# Mutations in a nanobody designed against a pentapeptide MXKDX repeat protein

The target was a pentapeptide MXKDX repeat protein from the Sinorhizobium/Ensifer group, possibly a single domain of it.

Target sequence: MLKTMLTAAALFVAATPPAFALSDIVCDQSNMSKLEKDVKSIKDEMKKDYANKELAMAKDALASNDSDKCKTHMSNAMKGNDPM

Starting nanobody (numbered sequentially, like the target): QVQLQESGGGLVQPGGSLRLSCAASGSSISNNEVGWYRQAPGKQREPVAISKSEGRTNYAEPVKGRFTISRDNAQNKVYLQMNSLKPEDTAVYYCWLFDFSLSTISWGQGTQVTVSS

Predicted structure:
């Protein structure tokens, strides 16, 4: 029976997860607008409320040209409620 | 510097109870929003309970009627009473604080809760 096939991919190491992706966040108005739209689409009201707090802090950081703070808050808003 | 320290996690049988505590320093929980989130293995972190600054509380649907968030403003502590625990409540539980004056969010390091027969 074909239950499952687990292909051992040579790319397993290359598929290293997302700590790299967090450093690639671009803090600008275009990406802020895309993030705002995504946050508005969150269905869970408690998760949306948290994401809105992070989004507001990201917007403030963008206005203050604090790129590191901005990226951090954008990342947190994208994850919803990730403690990291 | 705001610091949150959780305690009270552990291993319990289904139907059991635990009380989690969160001690805050560097910020007062009075007039701020505090809460609890959890993250099960392989899952996204999810909200569990929130105590708003005006006294209102919100609970995630799976825990309504079983979990109760409370505060001790004098000791600057937040609690989560967890009753009628189920295996699906197994997760790391994180304390969380939003400081309205500083416009900052702070997280604890988490405490493990395991519900297993």
């Amino acid at each position: 029976m074909l239950k499952t096939m687990l292909t051992a991919a040579a790319l397993f190491v290359a598929a290293t997860p997302p700590a790299f992706a967090l450093s690639d966040i671009v803090c600008d108005q275009s990406n802020m607008s895309k993030l705002e739209k995504d946050v508005k689409s969150i269905k869970d009201e408690m998760k949306k409320d948290y994401a809105n707090k992070e989004l507001a802090m990201a917007k403030d950081a963008l206005a203050s040209n604090d790129s590191d703070k901005c990226k951090t808050h954008m990342s947190n808003a994208m994850k919803g409620n990730d403690p990291m | 510097q705001v610091q949150l320290q959780e305690s009270g996690g552990g291993l319990v049988q289904p139907g059991g109870s635990l009380r989690l505590s969160c001690a805050a320093s560097g910020s007062s929980i009075s007039n701020n929003e505090v809460g609890w989130y959890r993250q099960a293995p392989g899952k996204q972190r999810e909200p569990v309970a929130i105590s708003k600054s005006e006294g209102r509380t919100n609970y995630a649907e799976p825990v309504k009627g079983r979990f109760t968030i409370s505060r001790d403003n004098a000791q600057n502590k937040v609690y989560l009473q967890m009753n009628s625990l189920k295996p699906e409540d197994t997760a790391v539980y994180y304390c969380w604080l939003f400081d309205f004056s500083l416009s900052t969010i702070s997280w604890g390091q988490g405490t493990q809760v395991t519900v297993s027969s």

All structures and binding effects were computed, and none has been tested experimentally.

## 1. I50L+W96F

The model indicated essentially unaltered binding for I50L+W96F, and the starting design remained the parent sequence. In the binder's CDR2, leucine rested on target Met46 as Ile50 had. In CDR3, Trp96 had lain against target Tyr50 and Lys53, whereas the smaller phenylalanine kept no consistent contact. The tryptophan's contacts may therefore have contributed little, although the paired change could have masked a cost.

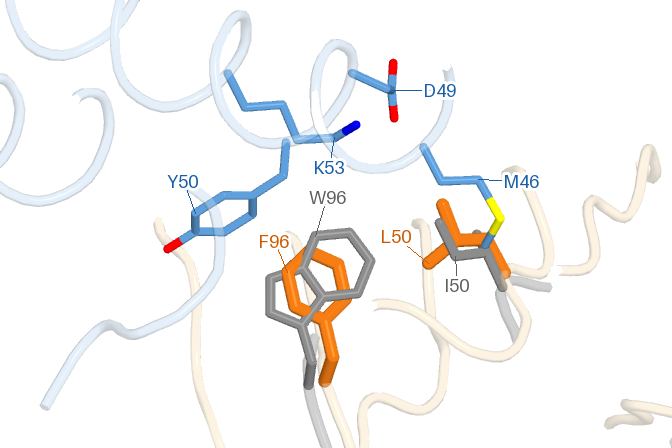
I50L+W96F with target Met46, Asp49, Tyr50 and Lys53, showing old side chains in gray, new ones in orange and target residues in blue. These views use one predicted model apiece and draw its polar contacts as dashes; the text counts only contacts that most of the models share.

## 2. N58I

N58I probably brought a large gain in affinity, and it was adopted into the parent sequence. Asn58 in CDR2 had touched only target Met46, while isoleucine reached Glu45 as well. A nonpolar side chain plausibly suited the methionine and the glutamate's carbon stem better than an amide did.

The pose also shifted, which may account for part of the gain. Binder Arg56 formed a salt bridge with target Glu45, and binder Ile50 and Ser103 met target Asp49 and Asp60, respectively. Binder Pro47 left target Lys47, and binder Ile105 left target Tyr50 and Glu54.

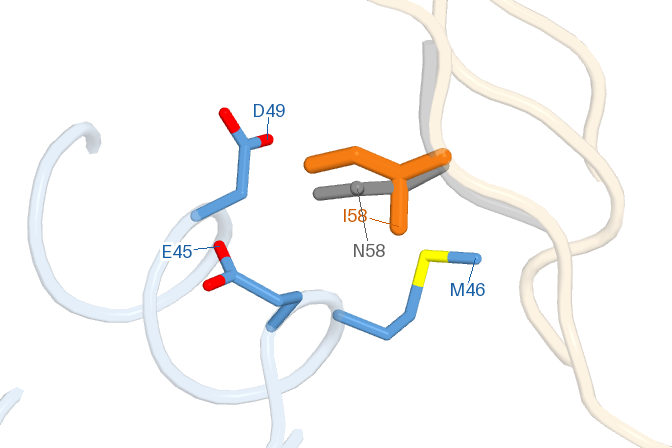
N58I with target Glu45, Met46 and Asp49, the old binder superimposed on the new pose.

## 3. F98Q+S103L

Calculations on F98Q+S103L suggested much poorer binding, and the pair was discarded. In the parent's CDR3, Phe98 lay against target Lys53 and Met57, and Ser103 against Asp60. The variant could not be placed reliably, so its contacts were unknown. Either a polar amide replacing the ring or a bulky leucine near the aspartate could have been responsible.

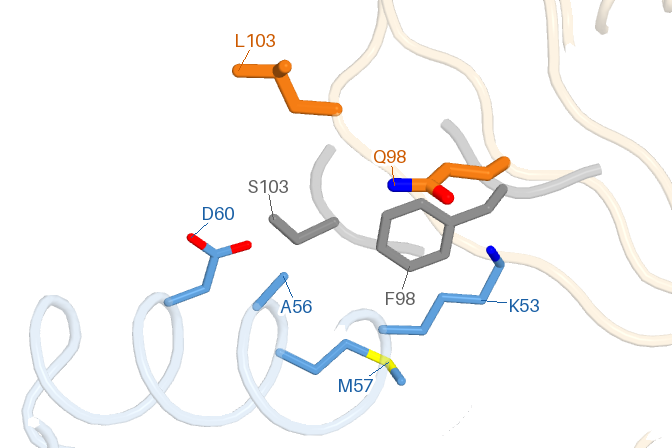
F98Q+S103L with target Lys53, Ala56, Met57 and Asp60.

## 4. R56Y+F98Y

The affinity estimate for R56Y+F98Y fell far below that of the parent sequence, which was kept. Tyrosine at CDR2 position 56 removed the charge that had paired with target Glu45. At position 98, it added a hydroxyl to the ring that had covered target Lys53 and Met57. No dependable pose emerged, and this step could not separate the two effects.

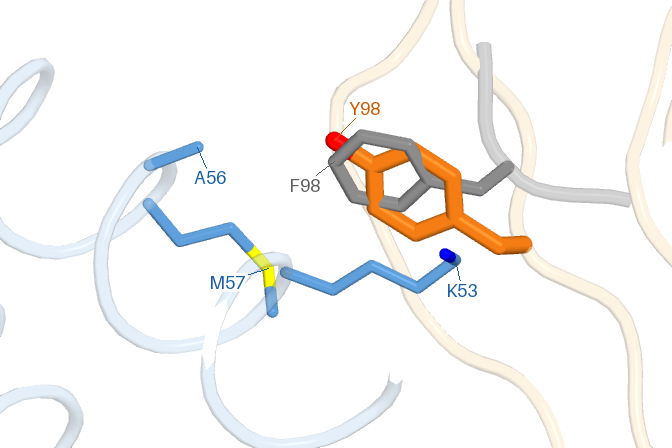
F98Y with target Lys53, Ala56 and Met57.

## 5. F98V

Modeling placed F98V well below the parent sequence, and it was dropped. The binding arrangement became uncertain after this single change. Valine is hydrophobic but short, and it probably could not span target Lys53 and Met57 as binder Phe98 had.

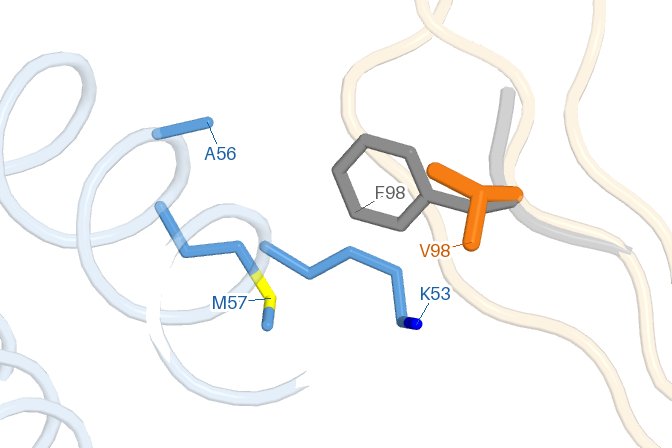
F98V superimposed on the parent's pose, with target Lys53, Ala56 and Met57.

## 6. F98Y

After F98Y alone, the predicted affinity was much lower, so phenylalanine was retained. The tyrosine still lay against target Lys53 and Met57, but its surroundings changed. Binder Trp96 lost target Lys53, and binder Lys52 came close to that like charge. Binder Ser103 traded packing for a hydrogen bond to target Asp60, and binder Ile105 regained target Tyr50.

The hydroxyl may have disturbed a closely fitted site, although the contacts did not explain so large a loss. This mutation could by itself have accounted for the outcome of step 4.

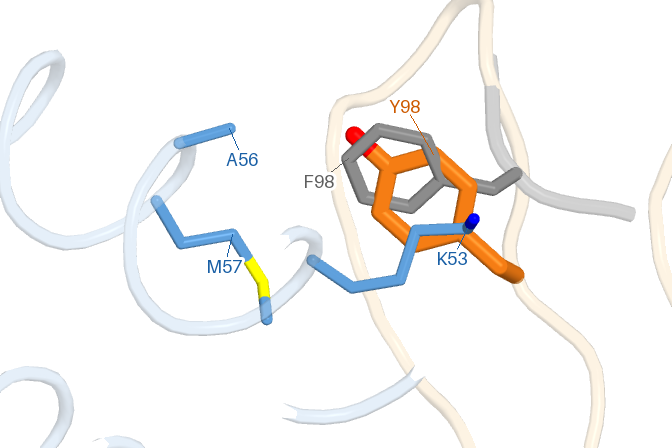
F98Y with target Lys53, Ala56 and Met57.

## 7. S103G

The model indicated strongly impaired binding for S103G, which was not kept. Binder Ser103 had rested on target Asp60, whereas glycine only grazed Met57. Binder Glu33 and Ile105 gained packing with target Lys53 and Tyr50, respectively, while binder Lys52 again approached the positive charge of Lys53. Removing the side chain probably cost the aspartate contact and may also have loosened CDR3.

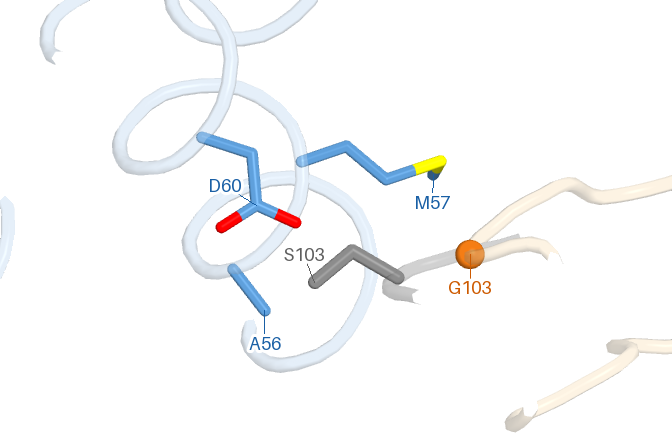
S103G with target Ala56, Met57 and Asp60.

## 8. F98I+S103G

F98I+S103G most likely caused a large loss in affinity, and the parent sequence stood. The pair removed both the ring on target Lys53 and Met57 and the serine on target Asp60, and it gave no trustworthy pose. Since S103G had been damaging by itself, the effect of isoleucine remained unresolved.

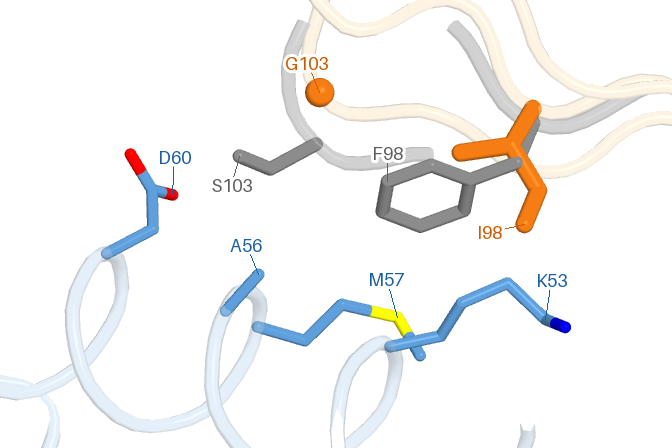
F98I+S103G superimposed on the parent's pose, with target Lys53, Ala56, Met57 and Asp60.

## 9. I50V

Calculations on I50V suggested little change in binding, and isoleucine was retained. Binder Ile50 had touched target Met46 and Asp49. The shorter valine kept only the methionine, while binder Ile58 took up the aspartate contact. Together with step 1, this implied that position 50 accepted several aliphatic side chains able to reach Met46.

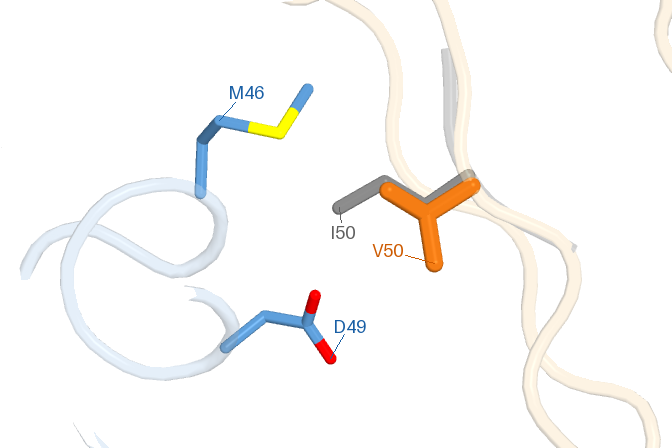
I50V with target Met46 and Asp49.

## 10. S103P+I105M

The affinity estimate for S103P+I105M was an improvement, and this variant became the parent sequence. Serine had touched only target Asp60, whereas proline lay against Ala56, Met57 and Asp60. Binder Ile105 had no persistent contact at this stage, but methionine reached target Lys53. Binder Phe100 also settled onto target Lys53 and Ala56.

Proline may have stiffened CDR3 while offering a compact nonpolar surface to the helix, and the flexible methionine could have fitted along the lysine's carbon chain. Neither mutation was examined alone, so the credit belonged to the pair.

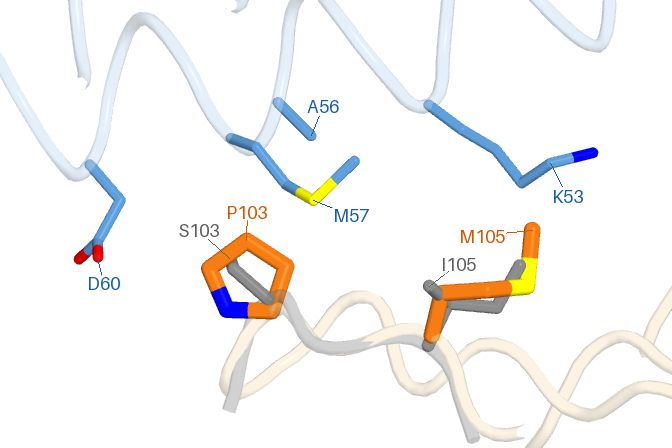
S103P+I105M with target Lys53, Ala56, Met57 and Asp60.

## 11. N31I+E33D

Modeling placed N31I+E33D about level with the parent sequence, and neither CDR1 mutation was adopted. Position 31 made no lasting target contact as either residue. Like Glu33, aspartate formed a salt bridge with target Lys53 while sitting near the like-charged Asp49, and it also packed against the lysine.

Binder Lys52 drew near target Lys53, binder Phe100 lost Lys53 and Ala56, and binder Pro103 lost Ala56. The preserved salt bridge may have mattered more than these changes.

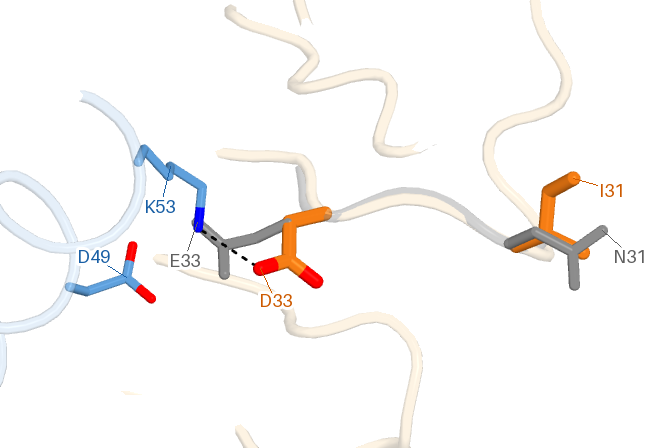
N31I+E33D with target Asp49 and Lys53.

## 12. W96D+F98D

After W96D+F98D, the expected affinity was far lower, and the variant was rejected. Both CDR3 rings had lain against target Lys53, with Phe98 also covering Met57. Aspartates might in principle have paired with the lysine, but no credible pose was found. The site apparently needed nonpolar cover of its carbon chain, which small charged groups could not supply.

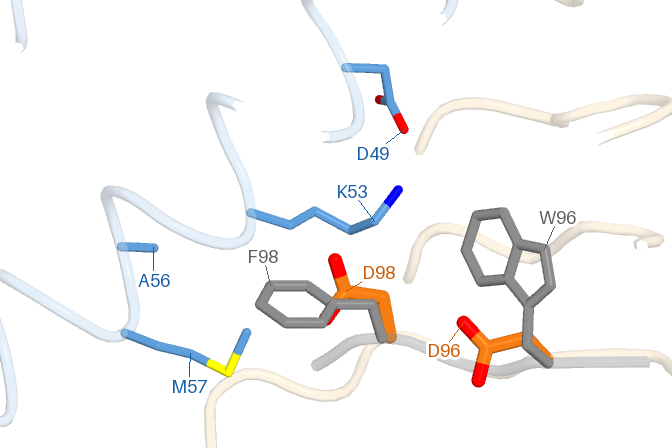
W96D+F98D superimposed on the parent's pose, with target Asp49, Lys53, Ala56 and Met57.

## 13. L102P

The model indicated practically unaltered binding for L102P, so the parent sequence was kept. Leucine and proline at this CDR3 position both only brushed target Asp60, consistent with a place at the rim of the interface. Binder Phe100 lost target Lys53 and Ala56 without evident cost.

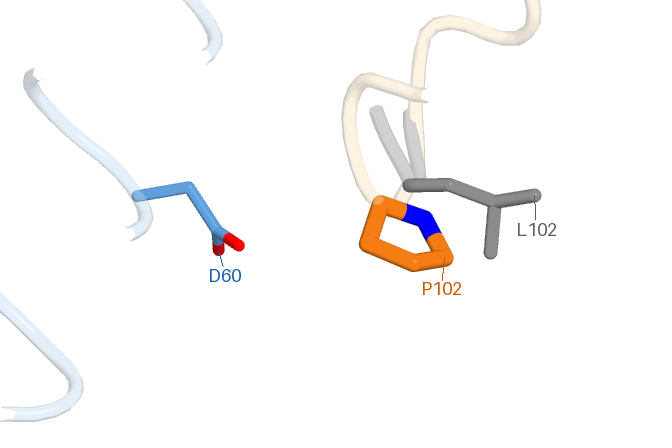
L102P with target Asp60.

## 14. F98L

F98L probably produced a large drop in affinity and was not carried forward. The variant had no well-defined pose. Leucine preserved the hydrophobic character of binder Phe98 but lacked its flat ring, which suggested that the surface formed by target Lys53 and Met57 required a particular shape.

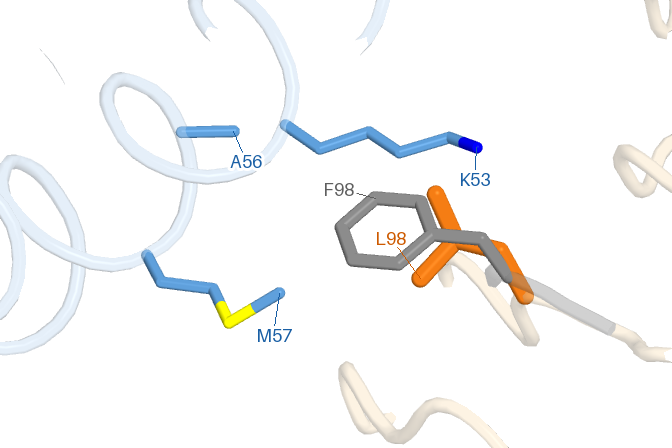
F98L with target Lys53, Ala56 and Met57.

## 15. E33D

Calculations on E33D alone suggested roughly unchanged binding, and glutamate was retained. As in step 11, aspartate kept the salt bridge to target Lys53, added packing against it and stayed near target Asp49. Binder Met105 and Trp107 gained target Met57 and Met84, respectively, while binder Phe100 lost its contacts and binder Lys52 neared Lys53. Either acid seemed able to serve at position 33.

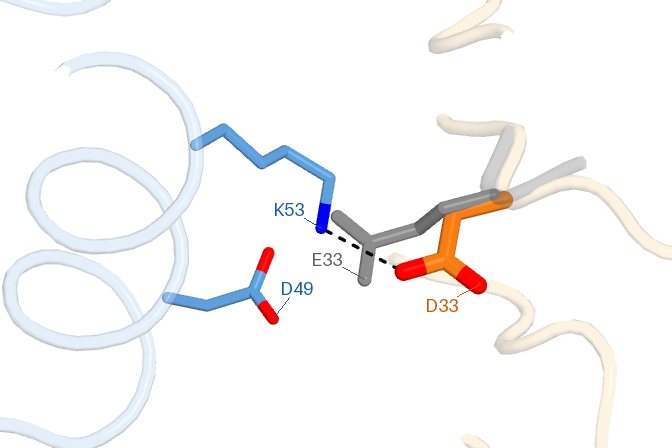
E33D with target Asp49 and Lys53, the old binder superimposed on the new pose.

## 16. L102P+T104S

The affinity estimate for L102P+T104S showed no real departure from the parent sequence, which stayed in place. Pro102 skimmed target Asp60 as leucine had. Thr104, also in CDR3, had made no stable contact, and serine only just reached target Met57. Binder Phe100 again left target Lys53 and Ala56. Both mutated positions appeared peripheral.

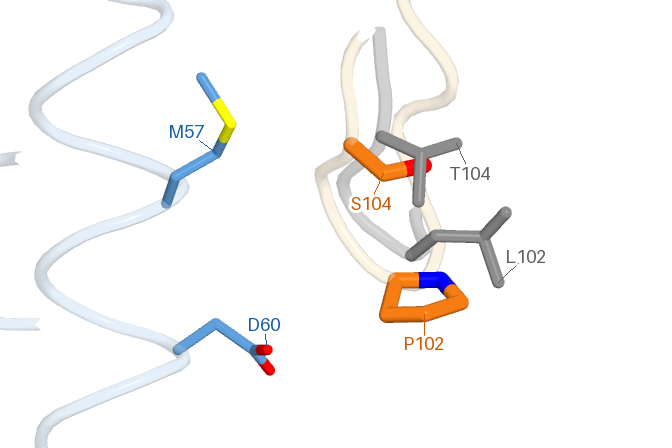
L102P+T104S with target Met57 and Asp60.

## Final design and the target's preferences

The best design came from step 10 and carried N58I+S103P+I105M. It was predicted to bind far better than the starting nanobody, with moderate confidence in the modeled interface.

Final sequence: QVQLQESGGGLVQPGGSLRLSCAASGSSISNNEVGWYRQAPGKQREPVAISKSEGRTIYAEPVKGRFTISRDNAQNKVYLQMNSLKPEDTAVYYCWLFDFSLPTMSWGQGTQVTVSS

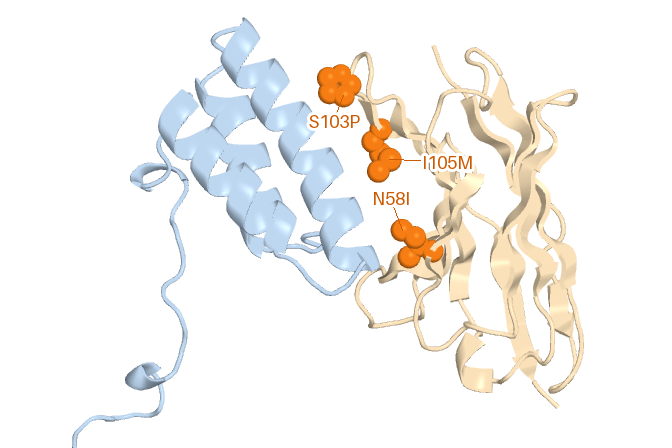
The final complex, with the target in pale blue, the binder in pale orange and the side chains that differ from the start as orange spheres.

The predictions favored nonpolar cover of the target's helical surface from Glu45 to Asp60. At one end, binder Ile58 lay on target Glu45 and Met46, supported by isoleucine, leucine or valine at binder position 50. Further along, target Lys53 and Met57 called for phenylalanine at binder position 98, with Trp96 beside it on the lysine. Binder Pro103 and Met105 were favored as a pair, covering target Lys53, Ala56, Met57 and Asp60.

Salt bridges bordered this packing. An acid of either length at binder position 33 paired with target Lys53. Binder Lys52, Arg56 and framework Arg45 paired with target Asp49, Glu45 and the loop residue Asp82, respectively, although their individual contributions were not isolated. Binder positions 31, 102 and 104 tolerated the changes tried, and the Phe100 contacts appeared dispensable.

The predictions weighed most heavily against glycine at binder position 103 and against replacing Phe98. Valine, leucine and even tyrosine at position 98 each sharply reduced computed binding on their own.